Fitting an antibody to a short turn on an MbcA/ParS/Xre antitoxin

The site on this target, an MbcA/ParS/Xre antitoxin family protein from Pseudomonadaceae, posed a mixed chemical problem. Two helices and the short turn between them placed charged groups, hydroxyls and backbone atoms beside nonpolar surface. An antibody Fv had to cover that surface while supplying partners for the polar groups it buried.

Target sequence: MPESGVAEHLEQVEALAIEVFGSRATALAWLASPNFALDGRTPHSLCTTILGALQVRRLLRSIEYGGVL

Starting Fv: VH: QVQLVQSGAEVKKPGASVKVSCKASGYIFTKSSIHWVRQAPGQGLEYMGWIDLLLPLLNYAQKFQGRVTMTRDTSISTVYMEVRRLRSDDTAVYYCATEKYLLPVWGQGTLVTVSS VL: DIVMTQSPSSLSASVGDRVTITCRASQNISKYLHWYQHEPGKAPKLLIYAADKLQGGVTSRFSGSGSGTDFTLTISTLQPEDFATYYCLQNYTTTFTFGGGTKVDIK

Here is the predicted structure of the unmutated complex.
Amino acid sequence: MPESGVAEHLEQVEALAIEVFGSRATALAWLASPNFALDGRTPHSLCTTILGALQVRRLLRSIEYGGVL
Amino acid sequence: QVQLVQSGAEVKKPGASVKVSCKASGYIFTKSSIHWVRQAPGQGLEYMGWIDLLLPLLNYAQKFQGRVTMTRDTSISTVYMEVRRLRSDDTAVYYCATEKYLLPVWGQGTLVTVSS
Amino acid sequence: DIVMTQSPSSLSASVGDRVTITCRASQNISKYLHWYQHEPGKAPKLLIYAADKLQGGVTSRFSGSGSGTDFTLTISTLQPEDFATYYCLQNYTTTFTFGGGTKVDIK
């Protein structure tokens, strides 16, 4: 079973971020920025594993429903 | 429907600064970013950078790093774009545009003329 | 920054002609390539997004194709209202870039 889920999960994370922020520019910048909710890690750095990508998706869902900006 | 309204035309001398405003009307606290594009006389569109309306995120095109500052006042849904140390080749119409990744809505443009 | 090379820089054509405009990116930008129509004194108008998808309200005379580095805008049957300048735009990275533009003039 390929870790091919990593590349696909990153694409899904990017798509979700664009939907949440309404801007591809903002989404990409957010993914590359250190985030205190991720212990100072960048969301992009977590997307090197499937579990990390799922953590980022959960954070994005939280922001979508009125959570942390 | 979202509209972007920009401040009026300006005439500046070389070495001065100009600050152009762009107010989003028709919505409050919308998810979006504001992008700045200029067009000098007889030239094509030139991308300058963007600032997000809510998040502390922005970016400048490499050509404008160090000379351009973008700021915002979220209470009035307004962004500002300042160009410092103006030169005659900064004469252009400056546009703001809102993004849902596609720049579907543009302001009316602000002519900035830099002349002695 | 990604460089977008657009060609031709200008062309002359008659009503009814098929017009083809190309844009090449300095790196792979997947499908993050969009086409705008620009008339002097007006804001740019989005025609095609994501390389090949027609924007709502835009006539089907416009079509786009390509991915990666090479992209094409086609106007199947040129009309009087199509005489304008056309730009490609990439938003693959956080710094967008426009092509140099293609002015389509009436012959």

HC and LC mark the antibody's heavy and light chains, each numbered sequentially. All structures and outcomes here were computed rather than measured, with each sequence change judged by how its predicted interface scored.

In the starting model, HC S33 and HC E99 hydrogen-bonded to target S23 in the turn, and HC D52 to target T26. HC W50, L55 and L57 covered the neighboring surface, while LC Y32, N91 and Y92 gathered around target R24. Each candidate was built on, and compared with, the best design so far, called the incumbent.

1. HC S33P was inferior to the starting design by the score. The serine, in CDR-H1, had hydrogen-bonded to target S23, and with proline the antibody could not be placed on the target with confidence. Proline lacks a hydroxyl and also restricts the backbone, so either the missing bond or a distorted loop could have been responsible. Serine stayed.

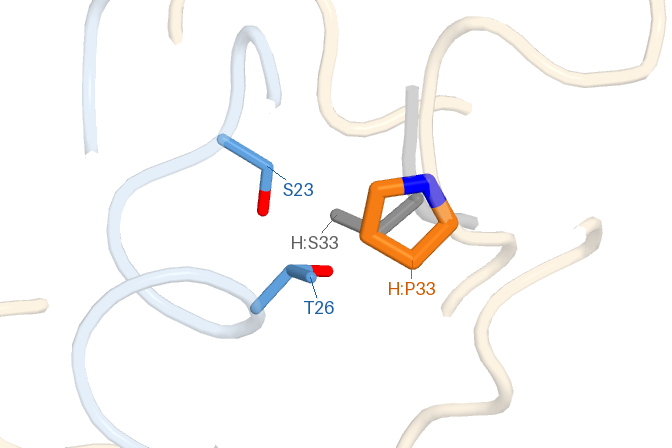
HC S33P beside target S23 and T26, with the old side chain gray, the new one orange and target residues blue, as in all the close-ups. Dashes in these pictures mark polar contacts in a single prediction; a bond that most other predictions lack is treated as absent in the text.

2. HC L102A was favored by the calculation and became the incumbent. Neither leucine nor alanine at this CDR-H3 position made lasting contact with the target, so direct contacts did not explain the gain. A smaller side chain may have let the loop settle differently.

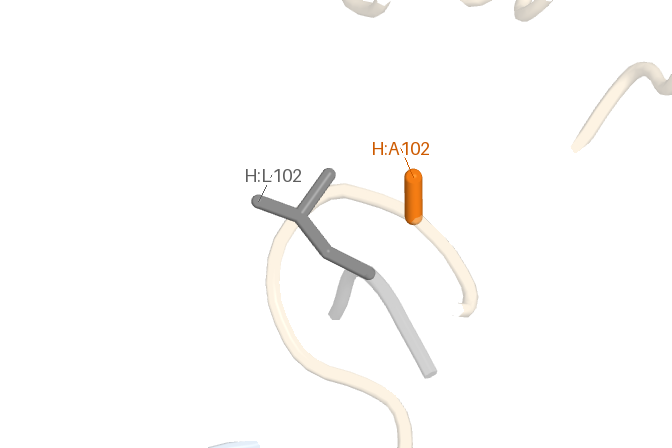
HC L102A, with no target residue near enough to be drawn.

3. With HC I28T + HC L57F, computed binding went up, and both were carried forward. Position 28 in CDR-H1 stayed clear of the target. In CDR-H2, leucine had rested against target A29 and W30; phenylalanine kept those contacts and reached target T26 as well. LC T94 also picked up target A25. Broader coverage of the helix by the ring was a plausible cause, although the two substitutions were not tested separately.

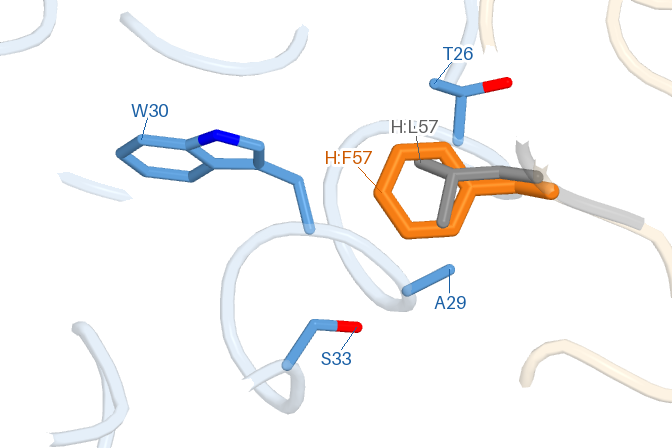
HC L57F with target T26, A29, W30 and S33.

4. HC H35D + HC E99D was strongly disfavored by the calculation. HC E99, in CDR-H3, had lain against target S23 and R24, hydrogen-bonding to S23 and to the backbone of R24 and A25. Aspartate retained only the bond to S23. Position 35 lost its faint contact with target A25, and LC T94 lost that residue too. Backbone NH groups at the start of a helix are good partners for a carboxylate, and aspartate, one carbon shorter, probably could not reach them. The second new acid may also have contributed, and the pair was dropped.

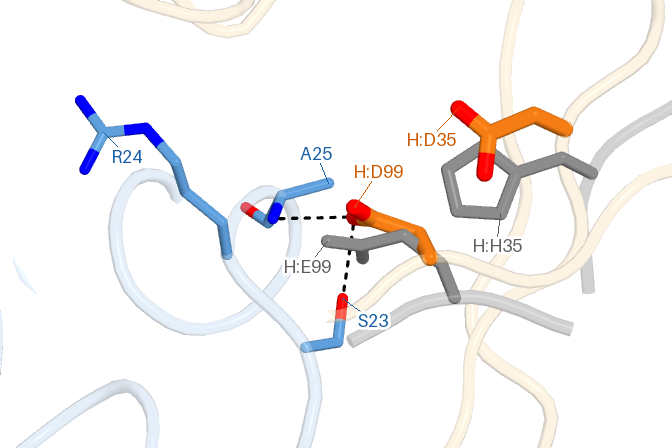
HC E99D + HC H35D with target S23, R24 and A25.

5. HC H35Y sent computed binding sharply down. The histidine had only grazed target A25, and tyrosine did little more, brushing target S23 and A25. HC S33 gained a hydrogen bond to target T26, but HC E99 no longer lay against target R24, nor LC F96 against target A25. The larger ring seemed to disturb its neighbors, suggesting that histidine helped shape the site despite its slight contact. It was retained.

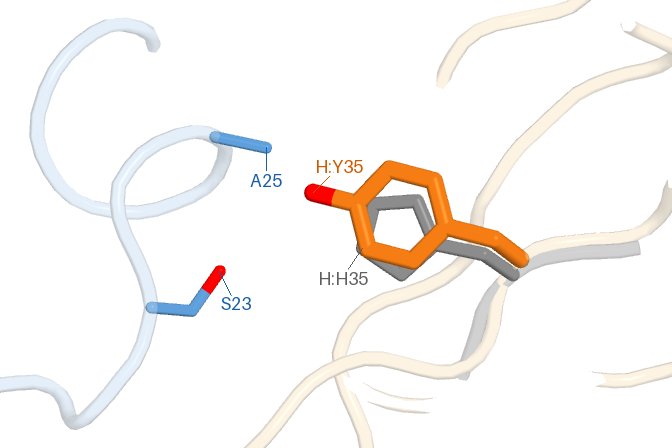
HC H35Y with target S23 and A25.

6. HC W50K + HC K100F + LC Y92V + LC T94D was far inferior by the score and was discarded. No reliable binding pose emerged. In the incumbent, HC W50 covered target A25, T26 and A29, and LC T94 touched target A25 and L28, so two charges had been directed at a largely nonpolar face. Phenylalanine could not reproduce the salt bridge from HC K100 to target E19. Backbone bonds from HC K100 and LC Y92 to target R24 were also at stake, and no single substitution could be blamed.

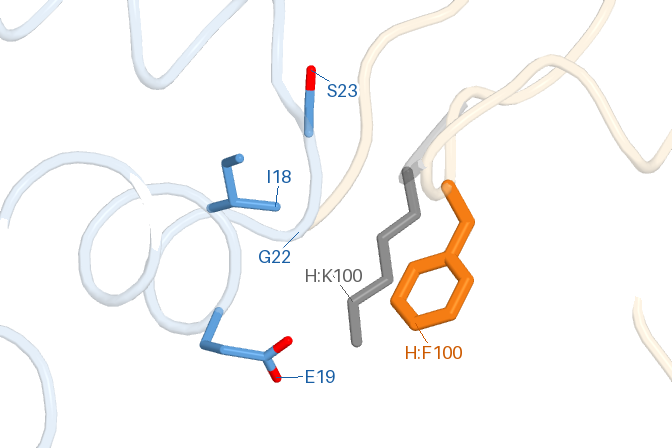
HC K100F, laid onto the incumbent's pose, with target I18, E19, G22 and S23.

7. The calculation disfavored HC K31Q. This CDR-H1 lysine had hydrogen-bonded to the backbone of target V20 and lain against target F21, whereas glutamine merely skimmed F21. HC D52 also lost its packing with target T26, and HC Y101 lost both its contact with target I18 and its hydrogen bond to target E19. Lysine, which was kept, offers a long nonpolar stem and a charged tip, and may have steadied this edge of the interface at the end of the helix.

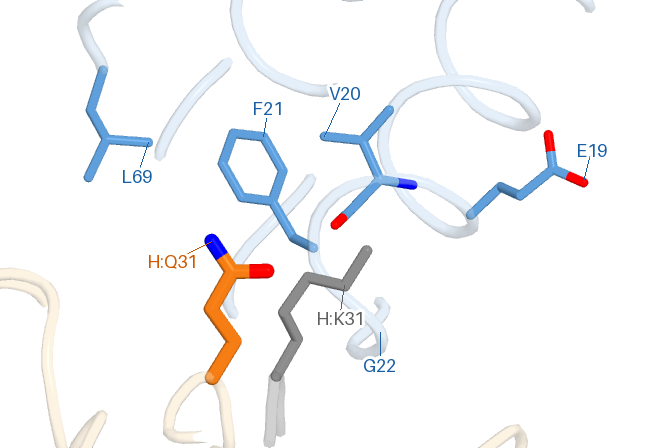
HC K31Q with target E19, V20, F21, G22 and L69.

8. Computed binding fell steeply with HC K31W + HC F57Y + LC N91W + LC Y92W, and none was adopted. HC Y57 touched the same target residues as phenylalanine. Both LC tryptophans preserved the backbone hydrogen bonds to target R24, and LC W91 added packing against it. The clear loss was at HC position 31, where tryptophan held neither target V20 nor F21. That agreed with candidate 7, though crowding in CDR-L3 or the added tyrosine hydroxyl could also have been costly.

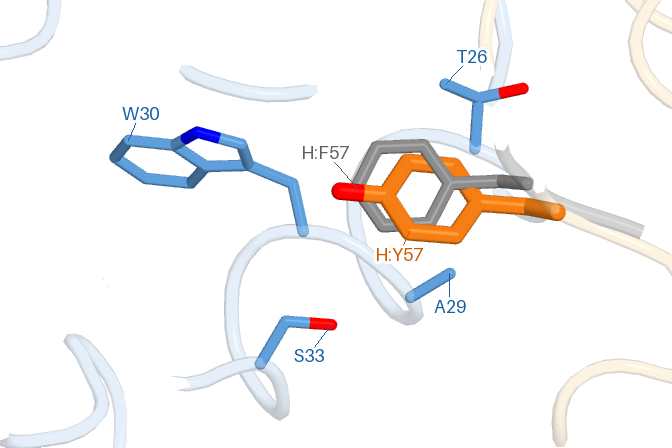
HC F57Y with target T26, A29, W30 and S33.

9. HC S33R + HC D52H + HC L55T + LC F96Y left the candidate far inferior by the score. The model found no dependable arrangement for the complex. HC S33 and D52 had been compact hydrogen-bond partners for target S23 and T26, and their replacements may have been too bulky. The other substitutions brought hydroxyls to nonpolar contacts, those of HC L55 with target F21 and LC F96 with target A25. These effects could not be separated, and the incumbent stood.

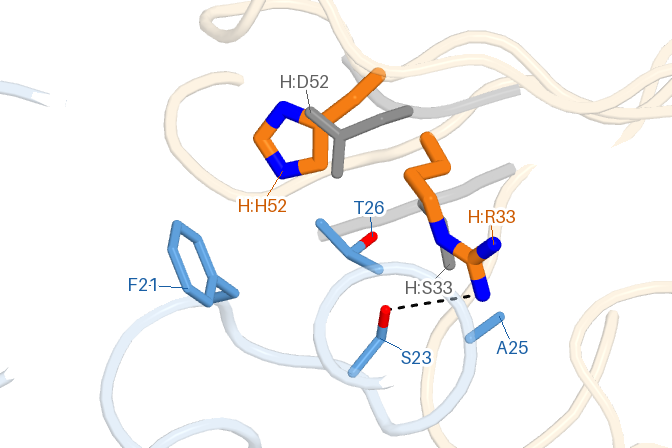
HC S33R + HC D52H with target F21, S23, A25 and T26.

10. HC L53A + HC L54N + HC L103I + LC T95S was superior by the score, and all four entered the incumbent. None of these positions, spread over CDR-H2, CDR-H3 and CDR-L3, contacted the target consistently before or after. Elsewhere, however, HC K100 gained packing on target I18, and LC T94 on target A29. The benefit therefore appeared indirect, perhaps a small reseating of the loops, and could be credited only to the group.

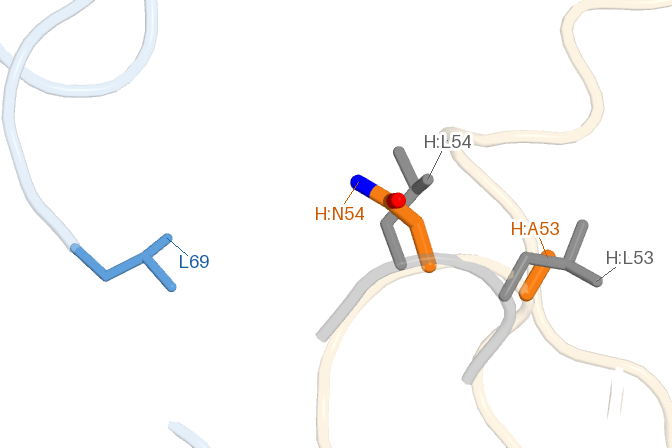
HC L54N + HC L53A with target L69.

11. HC F57E + HC E99Y was heavily disfavored by the calculation and was set aside. The complex could no longer be modelled with confidence. The first substitution put a charge where a ring had covered target T26, A29 and W30. The second put a ring where a carboxylate had bonded to target S23 and the backbone of R24 and A25. Either mismatch might have been enough.

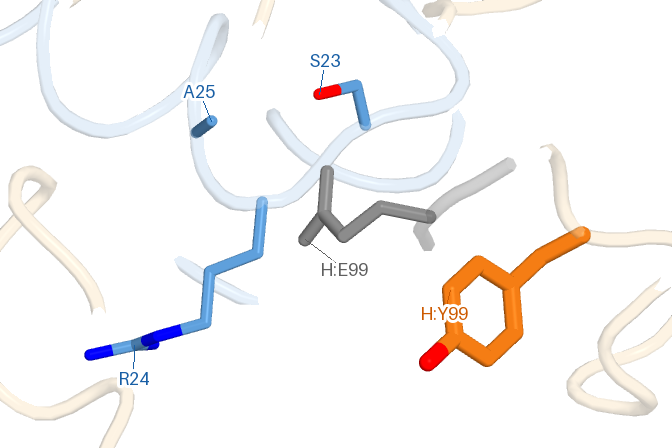
HC E99Y, laid onto the incumbent's pose, with target S23, R24 and A25.

12. LC Y92F left computed binding essentially unchanged. This CDR-L3 residue hydrogen-bonded to target R24 through its own backbone, and phenylalanine did the same. The tyrosine hydroxyl thus seemed dispensable, but with no gain from removing it, the incumbent kept tyrosine.

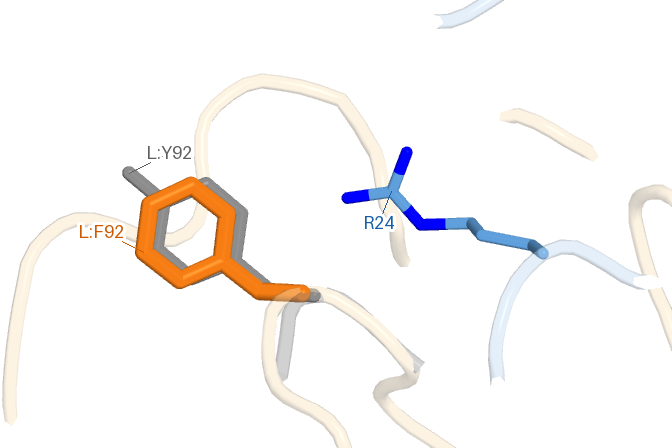
LC Y92F with target R24.

13. For HC W50I + HC L55W + HC K100S + LC F96V, computed binding dropped a long way, and the set was rejected. No trustworthy pose was obtained. HC W50 and LC F96, the two rings against target A25, had both shrunk, while HC L55, beside target F21 and L69, had grown. Serine could neither form the salt bridge of HC K100 with target E19 nor match its reach across target I18 and G22. As in candidate 6, HC W50 and K100 changed together, leaving their individual importance unresolved.

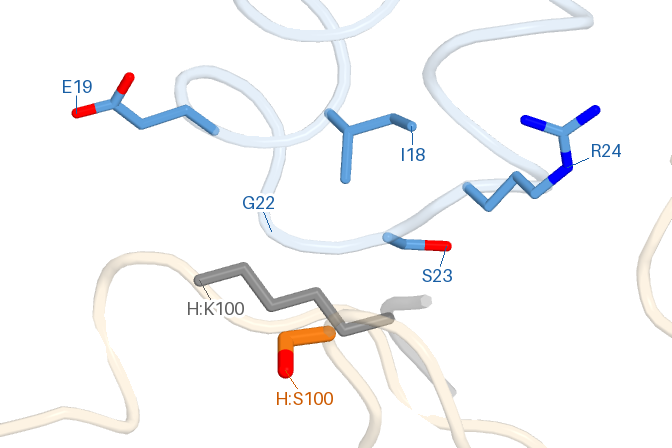
HC K100S with target I18, E19, G22, S23 and R24.

14. HC S32G + HC L55M + HC F57L + LC Y32W was about level with the incumbent by the score and did not replace it. HC G32 made a backbone-to-backbone hydrogen bond with target F21, which serine had only brushed, and HC K31 gained packing on the same residue. HC M55 kept target F21 and exchanged L69 for W30. HC L57 held target A29 and W30 but gave up T26, while LC W32 lay against target R24 as tyrosine had. Gains and losses may have cancelled, with each packing position still filled by similar chemistry.

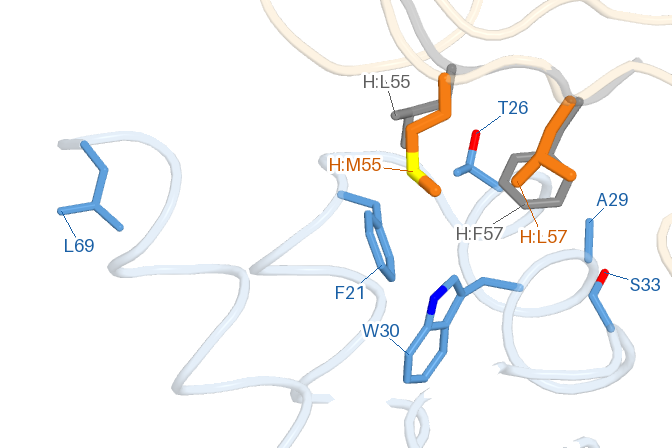
HC F57L + HC L55M with target F21, T26, A29, W30, S33 and L69.

15. On its own, HC F57S lowered computed binding. Phenylalanine had spanned target T26, A29 and W30, whereas serine made only a glancing contact with A29. This single substitution supported the inference that the position needed a sizeable nonpolar side chain, a role leucine had also filled. Phenylalanine remained.

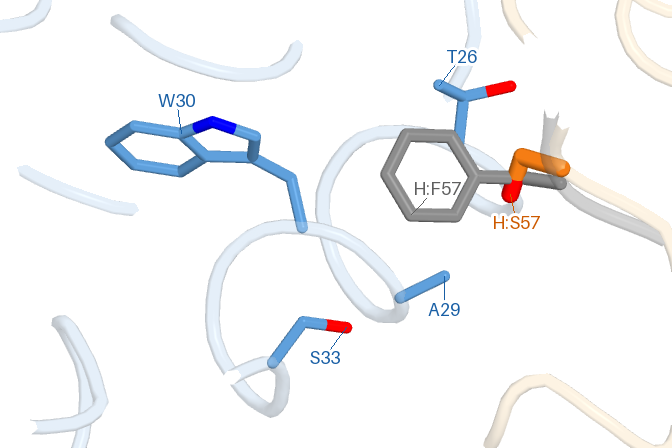
HC F57S with target T26, A29, W30 and S33.

16. By the score, HC S32H was inferior, and it was not retained. Serine had sat lightly against target F21, G22 and S23, while histidine just reached G22. Such faint contacts explained little. Given that glycine had been accommodated in candidate 14, a small residue may have let CDR-H1 approach the turn more closely.

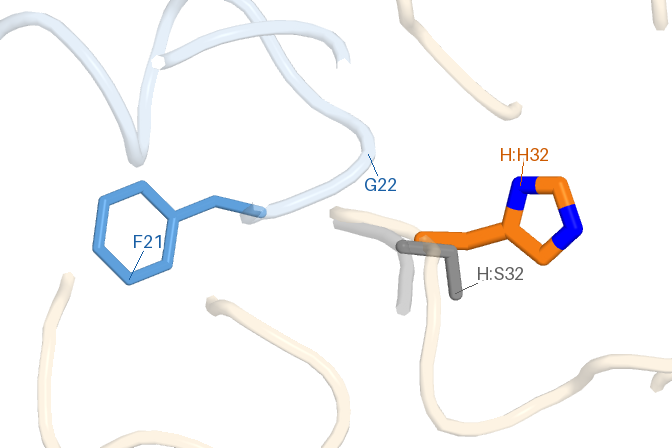
HC S32H with target F21 and G22.

17. LC T93I was neither favored nor disfavored by the calculation. Threonine and isoleucine both sat at the margin of target L28, so the more hydrophobic CDR-L3 side chain found little extra to cover. HC K100 lost its contact with target G22 without an evident net cost. The incumbent was unchanged.

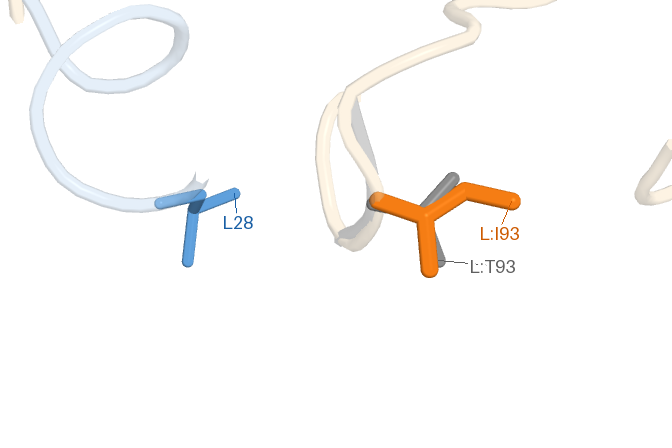
LC T93I with target L28.

The best design overall was candidate 10, which carried HC I28T + HC L53A + HC L54N + HC L57F + HC L102A + HC L103I + LC T95S. It was far superior to the start by the score, and its interface was predicted with confidence.

Final Fv: VH: QVQLVQSGAEVKKPGASVKVSCKASGYTFTKSSIHWVRQAPGQGLEYMGWIDANLPFLNYAQKFQGRVTMTRDTSISTVYMEVRRLRSDDTAVYYCATEKYAIPVWGQGTLVTVSS VL: DIVMTQSPSSLSASVGDRVTITCRASQNISKYLHWYQHEPGKAPKLLIYAADKLQGGVTSRFSGSGSGTDFTLTISTLQPEDFATYYCLQNYTTSFTFGGGTKVDIK

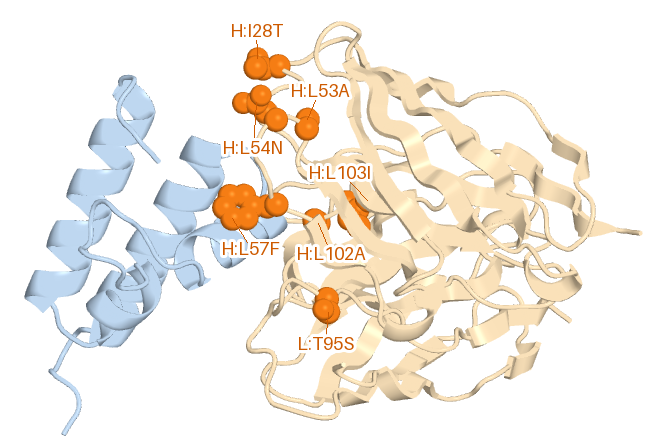
The whole final complex, with the target pale blue, the antibody pale orange and side chains that differ from the start shown as orange spheres.

At the target's turn, the predictions favored precisely sized polar partners: glutamate at HC 99 for target S23 and the backbone of R24 and A25, and serine at HC 33 for target S23. The favored models also kept HC D52 on target T26, HC K100 and Y101 on target I18 and E19, and lysine at HC 31, which had reached target V20 and F21. Target R24 was held by an aromatic side chain at LC 32 and the backbone of LC 91 and 92.

Around this polar center, the calculation favored nonpolar cover: phenylalanine, or possibly leucine, at HC 57 for target A29 and W30, and leucine or methionine at HC 55 for target F21. HC W50 and LC F96 covered target A25, though neither was tested alone. Six of the seven retained substitutions had no consistent target contact, so supporting loop positions were also worth varying.

The predictions argued against proline at HC 33, larger rings at HC 32 or 35, and a small polar residue at HC 57. Less directly, they warned against shortening HC E99, removing the charge at HC 100, or directing new charges at the target's nonpolar helix face.